Recognition of CheW by a helical minibinder

The target is the chemotaxis protein CheW from Myxococcota, an adaptor that couples chemoreceptors to the kinase CheA. Its site is made largely of strands, with a helical segment and several loops alongside.

The target sequence, possibly one domain of the protein, is: MRHDNAIGKNMVGFMVGDTHYAVDILRVREIVNPLCVVSVPHCPTYVVGVADHRGQTIPVVDMHRRFGLQPAPDSRRSKWIIADASGVDVGLAVDSVTSVFGVASSDLRAPPTLAITSAARFIAGVASHEGSLVFLVDLDAIATDEDLAAPLVAALPSGGRE

The starting binder is: MEKYKKDFERGVEKYPNNEELRELFKEYSELANEFELFKEEVERLGGPGKMTEEQKDIYEDYAEANEKLVFKRLELLIKLLDEEDQ

Predicted starting complex, target first:
Amino acid sequence: MRHDNAIGKNMVGFMVGDTHYAVDILRVREIVNPLCVVSVPHCPTYVVGVADHRGQTIPVVDMHRRFGLQPAPDSRRSKWIIADASGVDVGLAVDSVTSVFGVASSDLRAPPTLAITSAARFIAGVASHEGSLVFLVDLDAIATDEDLAAPLVAALPSGGRE
Amino acid sequence: MEKYKKDFERGVEKYPNNEELRELFKEYSELANEFELFKEEVERLGGPGKMTEEQKDIYEDYAEANEKLVFKRLELLIKLLDEEDQ
């Protein structure tokens, strides 16, 4: 029997360091194994480079660097989440992808008001999932931060007529 | 647009003894077919321009079908990636 109540949000979960993050599934294009990257001059330090994904050049963000964390150890489970950030596709390099899941509206909470880590400004909310916390990432903040906007736009391919 | 369907079919065929993958692909395929019907109806109506109240329900159904399809697509993709990582 199906509930008539809508699930608040459906999410893709992923790990960066010891912390579980998530993004809205409607913003996710695909999840892939890391591809070859090409360095781009004058990119922010948190941009790994650009890669070709299905005929489109996309910038790739190292989420450890973006969040100001120590570099990730090498892992066979590393993935890129290809997501829409402010109208452009970007790759998010993460330590692993965990699952897709729903978060009920009653489990959504406001983002923390104290900046405990350098990641705090990218957090749109907090949810409880299977007895632990998941931090909901603001993809628009990832892409539209002053440090990121101009280089990401310059690194993106010209799609059709612009 | 389900440009991934052939890629998923090939991926699932690599693990013929994994019944979970076959079931996920079947469910994905059914949702993809259902979504195409809603997509065709929305296109016949000319997209999301000015809408009547009755047309609003059609766009809501289309959005719900899209979200179900996206959820299942990503669930299948994650399971395939997990099989490849073993």

The binder's third helix lies across the target's nonpolar I25, L26, V28, I31 and V100, reaching from N10 to the basic R77 and K79. Its first helix meets the target's R29, E30 and R54. All structures and effects on binding here are computed, judged from predicted interfaces rather than measured. Each trial makes one or more replacements in the parent, the best design so far.

The first trial makes E84D in the third helix, where the glutamate grazes the target's N33. The prediction places it above the parent, and it is kept. The shorter aspartate has no lasting target contact, so its own contacts do not explain the gain.

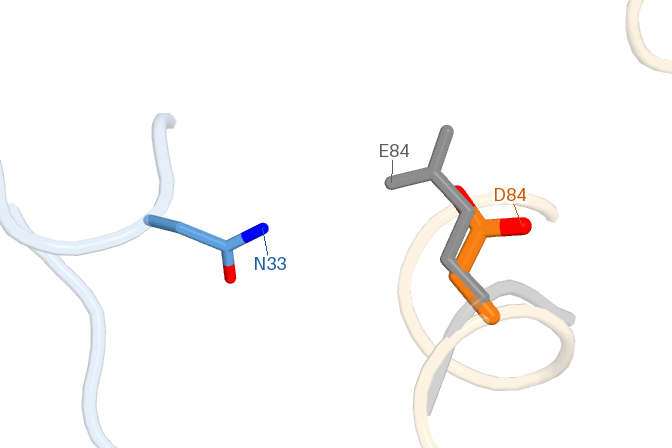
Binder E84D is shown by target N33, with the old side chain gray, the new one orange and the target blue. The close-ups each come from a single predicted structure, whose polar contacts are dashed; the description keeps to bonds found in a majority of the models.

K68M replaces a third-helix lysine that has no steady partner on the target. The change increases predicted affinity and is carried forward. Methionine finds no partner either, and binder E75 leaves the target's V100. The benefit may arise within the binder's own helix.

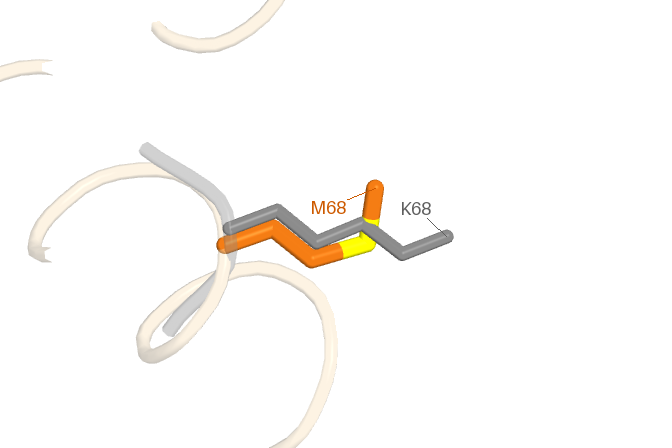
Binder K68M is shown, with no target residue near enough to draw.

The next trial combines F71Y, L77V and L81F in the third helix. F71 rests against the target's N10, I25, V100 and F101, L77 against E30 and I31, and L81 against I31 and K79. If all three are introduced, predicted binding is about unchanged, and the parent stays. Y71 adds a hydrogen bond to the target's V100 backbone and F81 extends to V32 and N33, while V77 only brushes I31. Gains and losses may cancel.

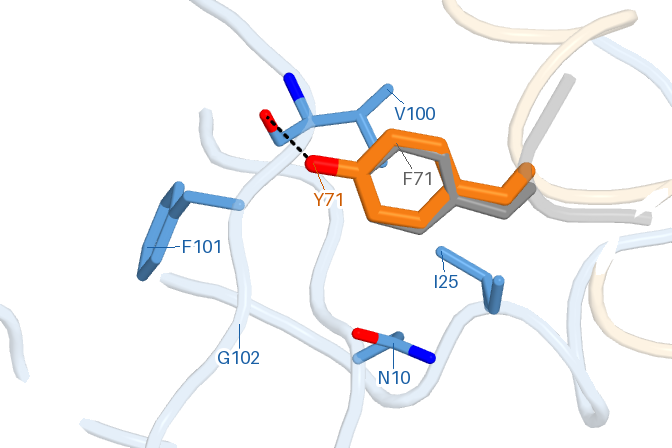
Binder F71Y is shown among target N10, I25, V100, F101 and G102.

F71Y is then tried alone, on the ring that meets the target's N10, I25, V100 and F101. It seems to leave predicted affinity where it was, and is not kept. Tyrosine preserves those contacts and again bonds to the V100 backbone, perhaps only repaying the cost of taking its hydroxyl out of water.

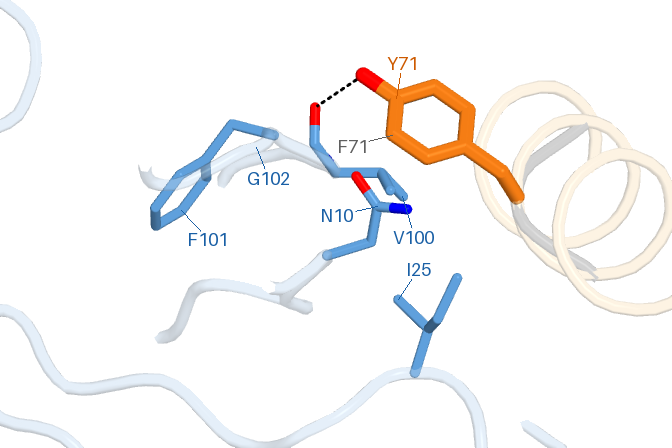
Binder F71Y appears with target N10, I25, V100, F101 and G102.

D85N alters an aspartate at the end of the third helix that forms a salt bridge with the target's K79. The prediction puts it far below the parent, and it is dropped. The variant cannot be placed on the target reliably. Since asparagine is similar in size but neutral, the lost charge is the likely cause.

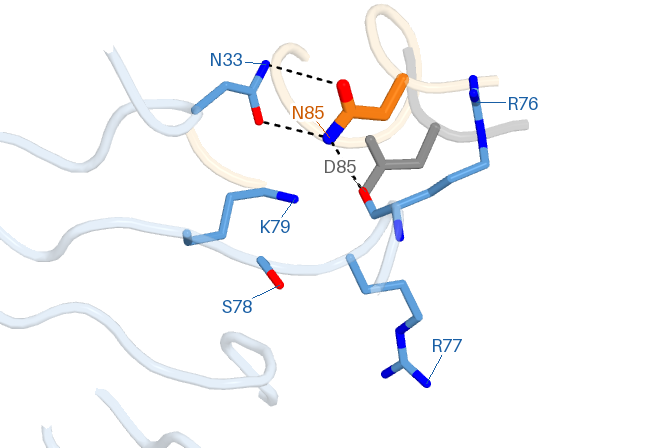
Binder D85N is shown near target N33, R76, R77, S78 and K79.

E67K reverses the charge of a third-helix glutamate that hydrogen-bonds to the target's N10 and leans on L26. The change decreases predicted affinity and is set aside. Lysine holds neither contact, a loss that apparently outweighs new packing by binder E75 and D85 against the target's V100 and R77.

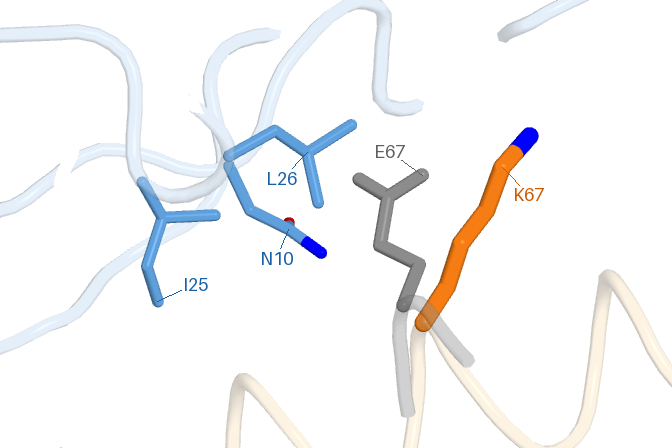
Binder E67K is shown beside target N10, I25 and L26.

D7E lengthens a first-helix aspartate that, in the parent, just reaches the target's R54. If it is introduced, the computed verdict is little change, so the parent stands. Glutamate forms a salt bridge with R54 but also approaches the target's E30, and repulsion may offset the attraction.

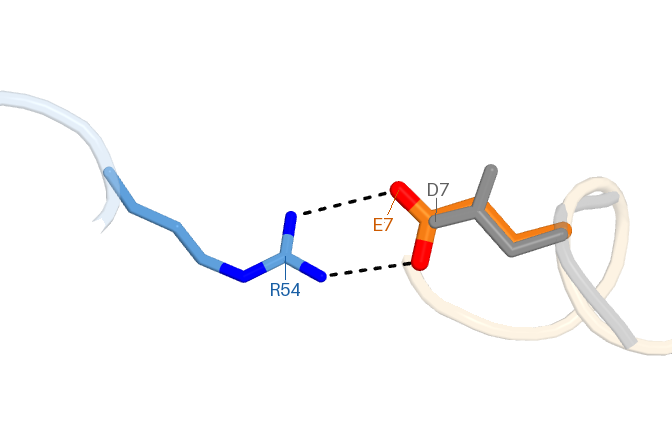
Binder D7E is shown with target R54.

V12S, V70H and F71R come together. Binder V12, in the first helix, has no regular target contact; V70 covers the target's I25 and L26, and F71 meets N10, I25, V100 and F101. The set appears to leave predicted affinity far lower, and is discarded. S12 stays out of contact, H70 hydrogen-bonds to the target backbone at I25 and V28, and R71 bonds to N10 while binder E67 ceases to. The new side chains give up L26 and F101. Polar groups probably suit this nonpolar patch poorly, though no single replacement can be blamed.

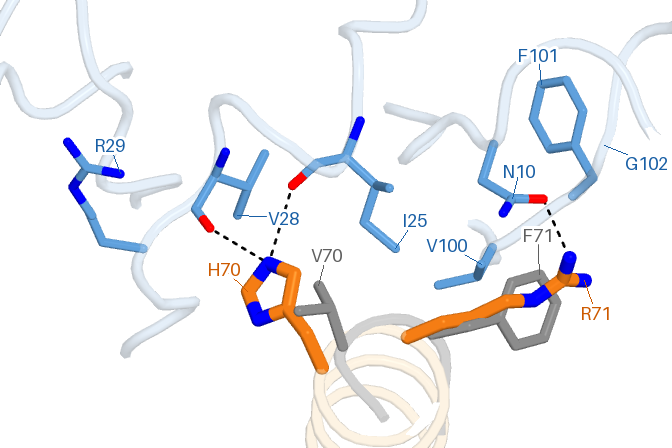
Binder F71R and V70H are shown among target N10, I25, V28, R29, V100, F101 and G102.

Another trial joins G11A, F71Y and D84E, which restores the original glutamate. Binder G11, in the first helix, and D84 lack steady target contacts, while F71 sits against the target's N10, I25, V100 and F101. The prediction ranks the combination above the parent, and all three are carried forward. A11 has no target partner, Y71 bonds to the V100 backbone, and E84 skims N33.

Elsewhere, binder K3 now lies against the target's R29 and forms a salt bridge with the target's own D84. Binder Y4 bonds to the target's L26 backbone, and binder L77 loses I31. Alanine favors a helix more than glycine does and may settle the first helix, but it is not tested alone, so the credit belongs to the set.

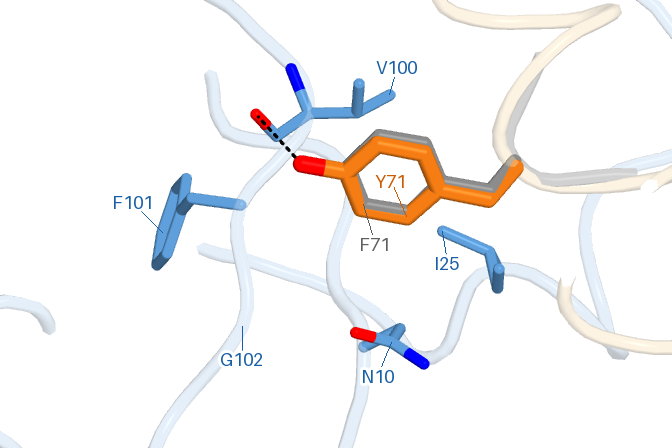
Binder F71Y is drawn against target N10, I25, V100, F101 and G102.

D61A removes a third-helix carboxylate that has no persistent target contact. The change lowers predicted affinity and is not kept. Alanine makes no contact either. Binder L77 regains the target's I31, but the contacts just acquired by K3 and Y4 disappear, suggesting an indirect shift in how the binder sits.

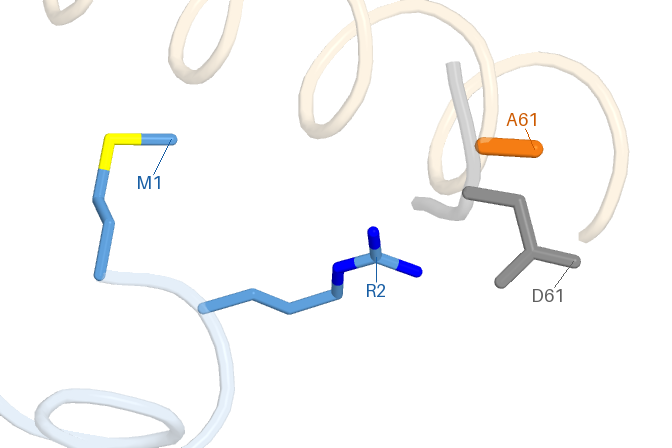
Binder D61A is shown near target M1 and R2.

L81A shortens the leucine lying against the target's I31 and K79. If it is introduced, binding is expected to be severely impaired, so leucine stays. No dependable arrangement of the complex emerges. Given that phenylalanine is tolerated here in combination, the position probably needs more nonpolar bulk than a methyl group supplies.

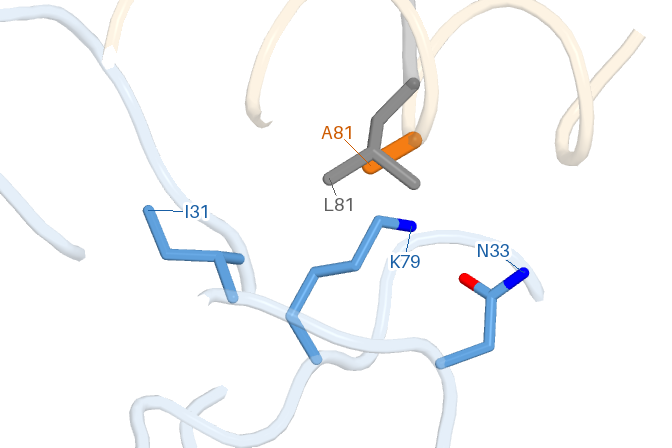
Binder L81A is shown with target I31, N33 and K79.

I58S replaces a third-helix isoleucine with no sustained hold on the target. It would seem to leave computed affinity much lower, and is dropped. The binder's placement becomes uncertain. Target contacts offer no explanation, though a small polar residue may weaken the binder's own fold.

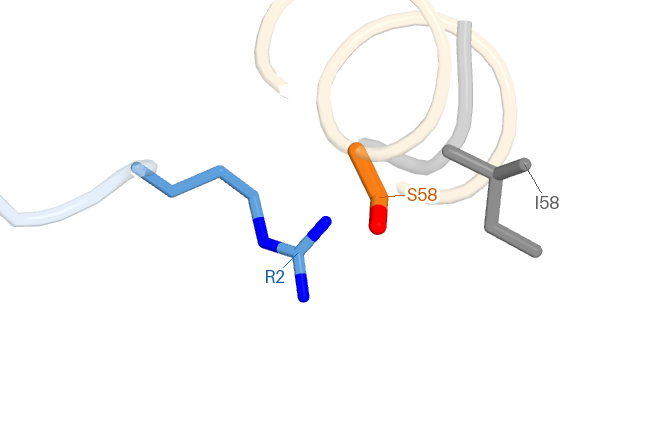
Binder I58S is shown near target R2, with the variant laid onto the parent's pose.

R73Y exchanges a third-helix arginine that lightly touches the target's V28 and R29. The prediction places it far below the parent, which is retained. Tyrosine only grazes R29 and E30. In the binder's first helix, K3 loses its salt bridge, Y4 trades packing against the target's L26 for a bond to the V28 backbone, and D7 loses packing against R29 and nears the like-charged E30. Arginine may help keep that helix in position.

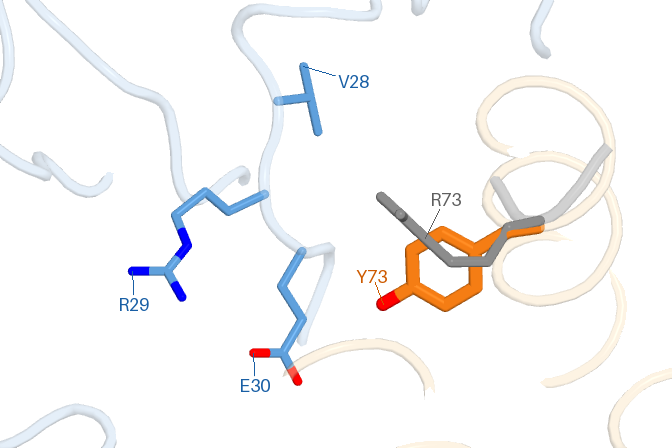
Binder R73Y is shown beside target V28, R29 and E30.

E60D shortens a third-helix glutamate in glancing contact with the target's R2. The change hardly alters predicted affinity and is not adopted. Aspartate loses the contact, which presumably contributes little.

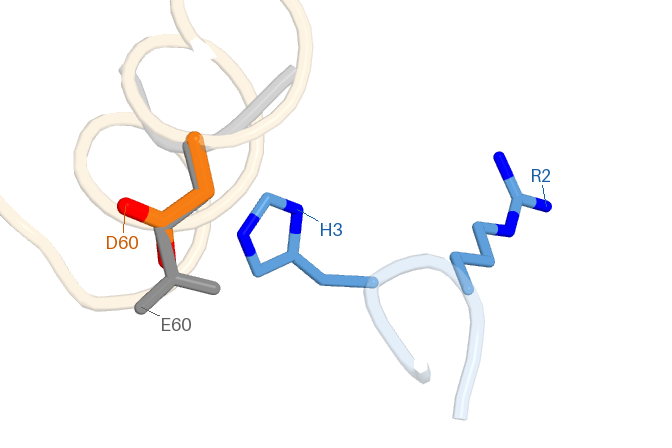
Binder E60D is shown near target R2 and H3.

Y71W enlarges the ring that meets the target's N10, I25, V100 and F101 and bonds to the V100 backbone. If it is introduced, modelled binding is much the same, and tyrosine stays. Tryptophan gives up I25 and the hydrogen bond but reaches G102, while binder E67 approaches the target's like-charged D24. The broader ring may make up for what is lost.

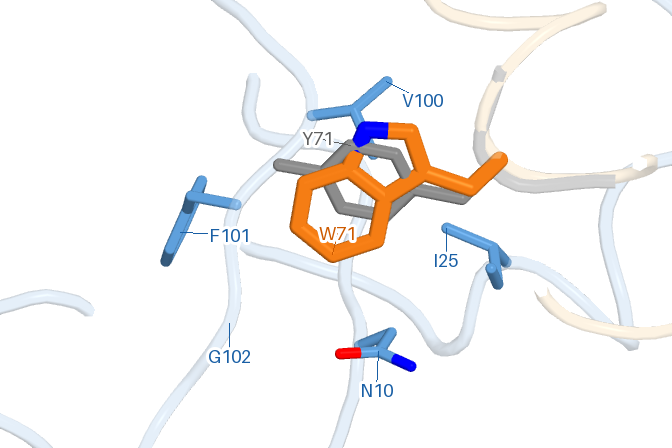
Binder Y71W is shown among target N10, I25, V100, F101 and G102.

The best design overall carries G11A, K68M and F71Y. It is predicted to bind far better than the start, and its interface is modelled with confidence.

Its sequence is: MEKYKKDFERAVEKYPNNEELRELFKEYSELANEFELFKEEVERLGGPGKMTEEQKDIYEDYAEANEMLVYKRLELLIKLLDEEDQ

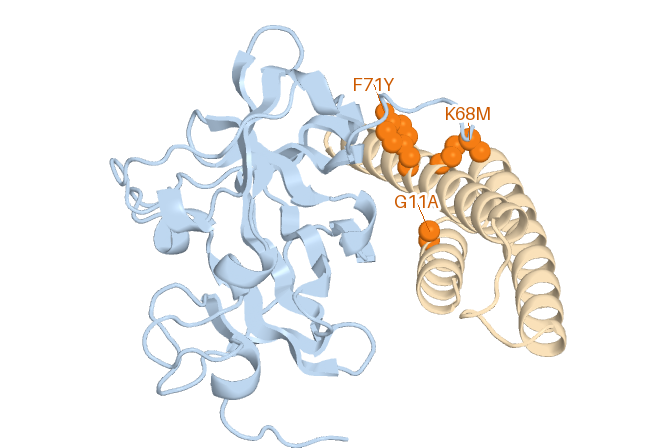
The final complex is shown with the target pale blue, the binder pale orange and side chains that differ from the start as orange spheres.

Against CheW, the predictions favor a helix with a nonpolar face, on which binder V70, L74, I78 and L81 cover the target's I25, L26, V28, I31 and V97. They favor nonpolar bulk at binder position 81 and an aromatic ring at 71, where phenylalanine, tyrosine and tryptophan fare about alike. Acidic residues flank this face, with E67 bonding to the target's N10 and D85 pairing with its K79. In the best design, the first helix adds contacts with the target's L26, R29 and D84.

The predictions also favor methionine at binder position 68 and keeping I58, D61 and R73, although these make little or no contact with the target. They weigh against neutralizing D85, reversing the charge of E67, trimming L81 to alanine and, less certainly, putting histidine and arginine together at 70 and 71. An extra hydrogen bond or salt bridge does not by itself ensure a predicted gain.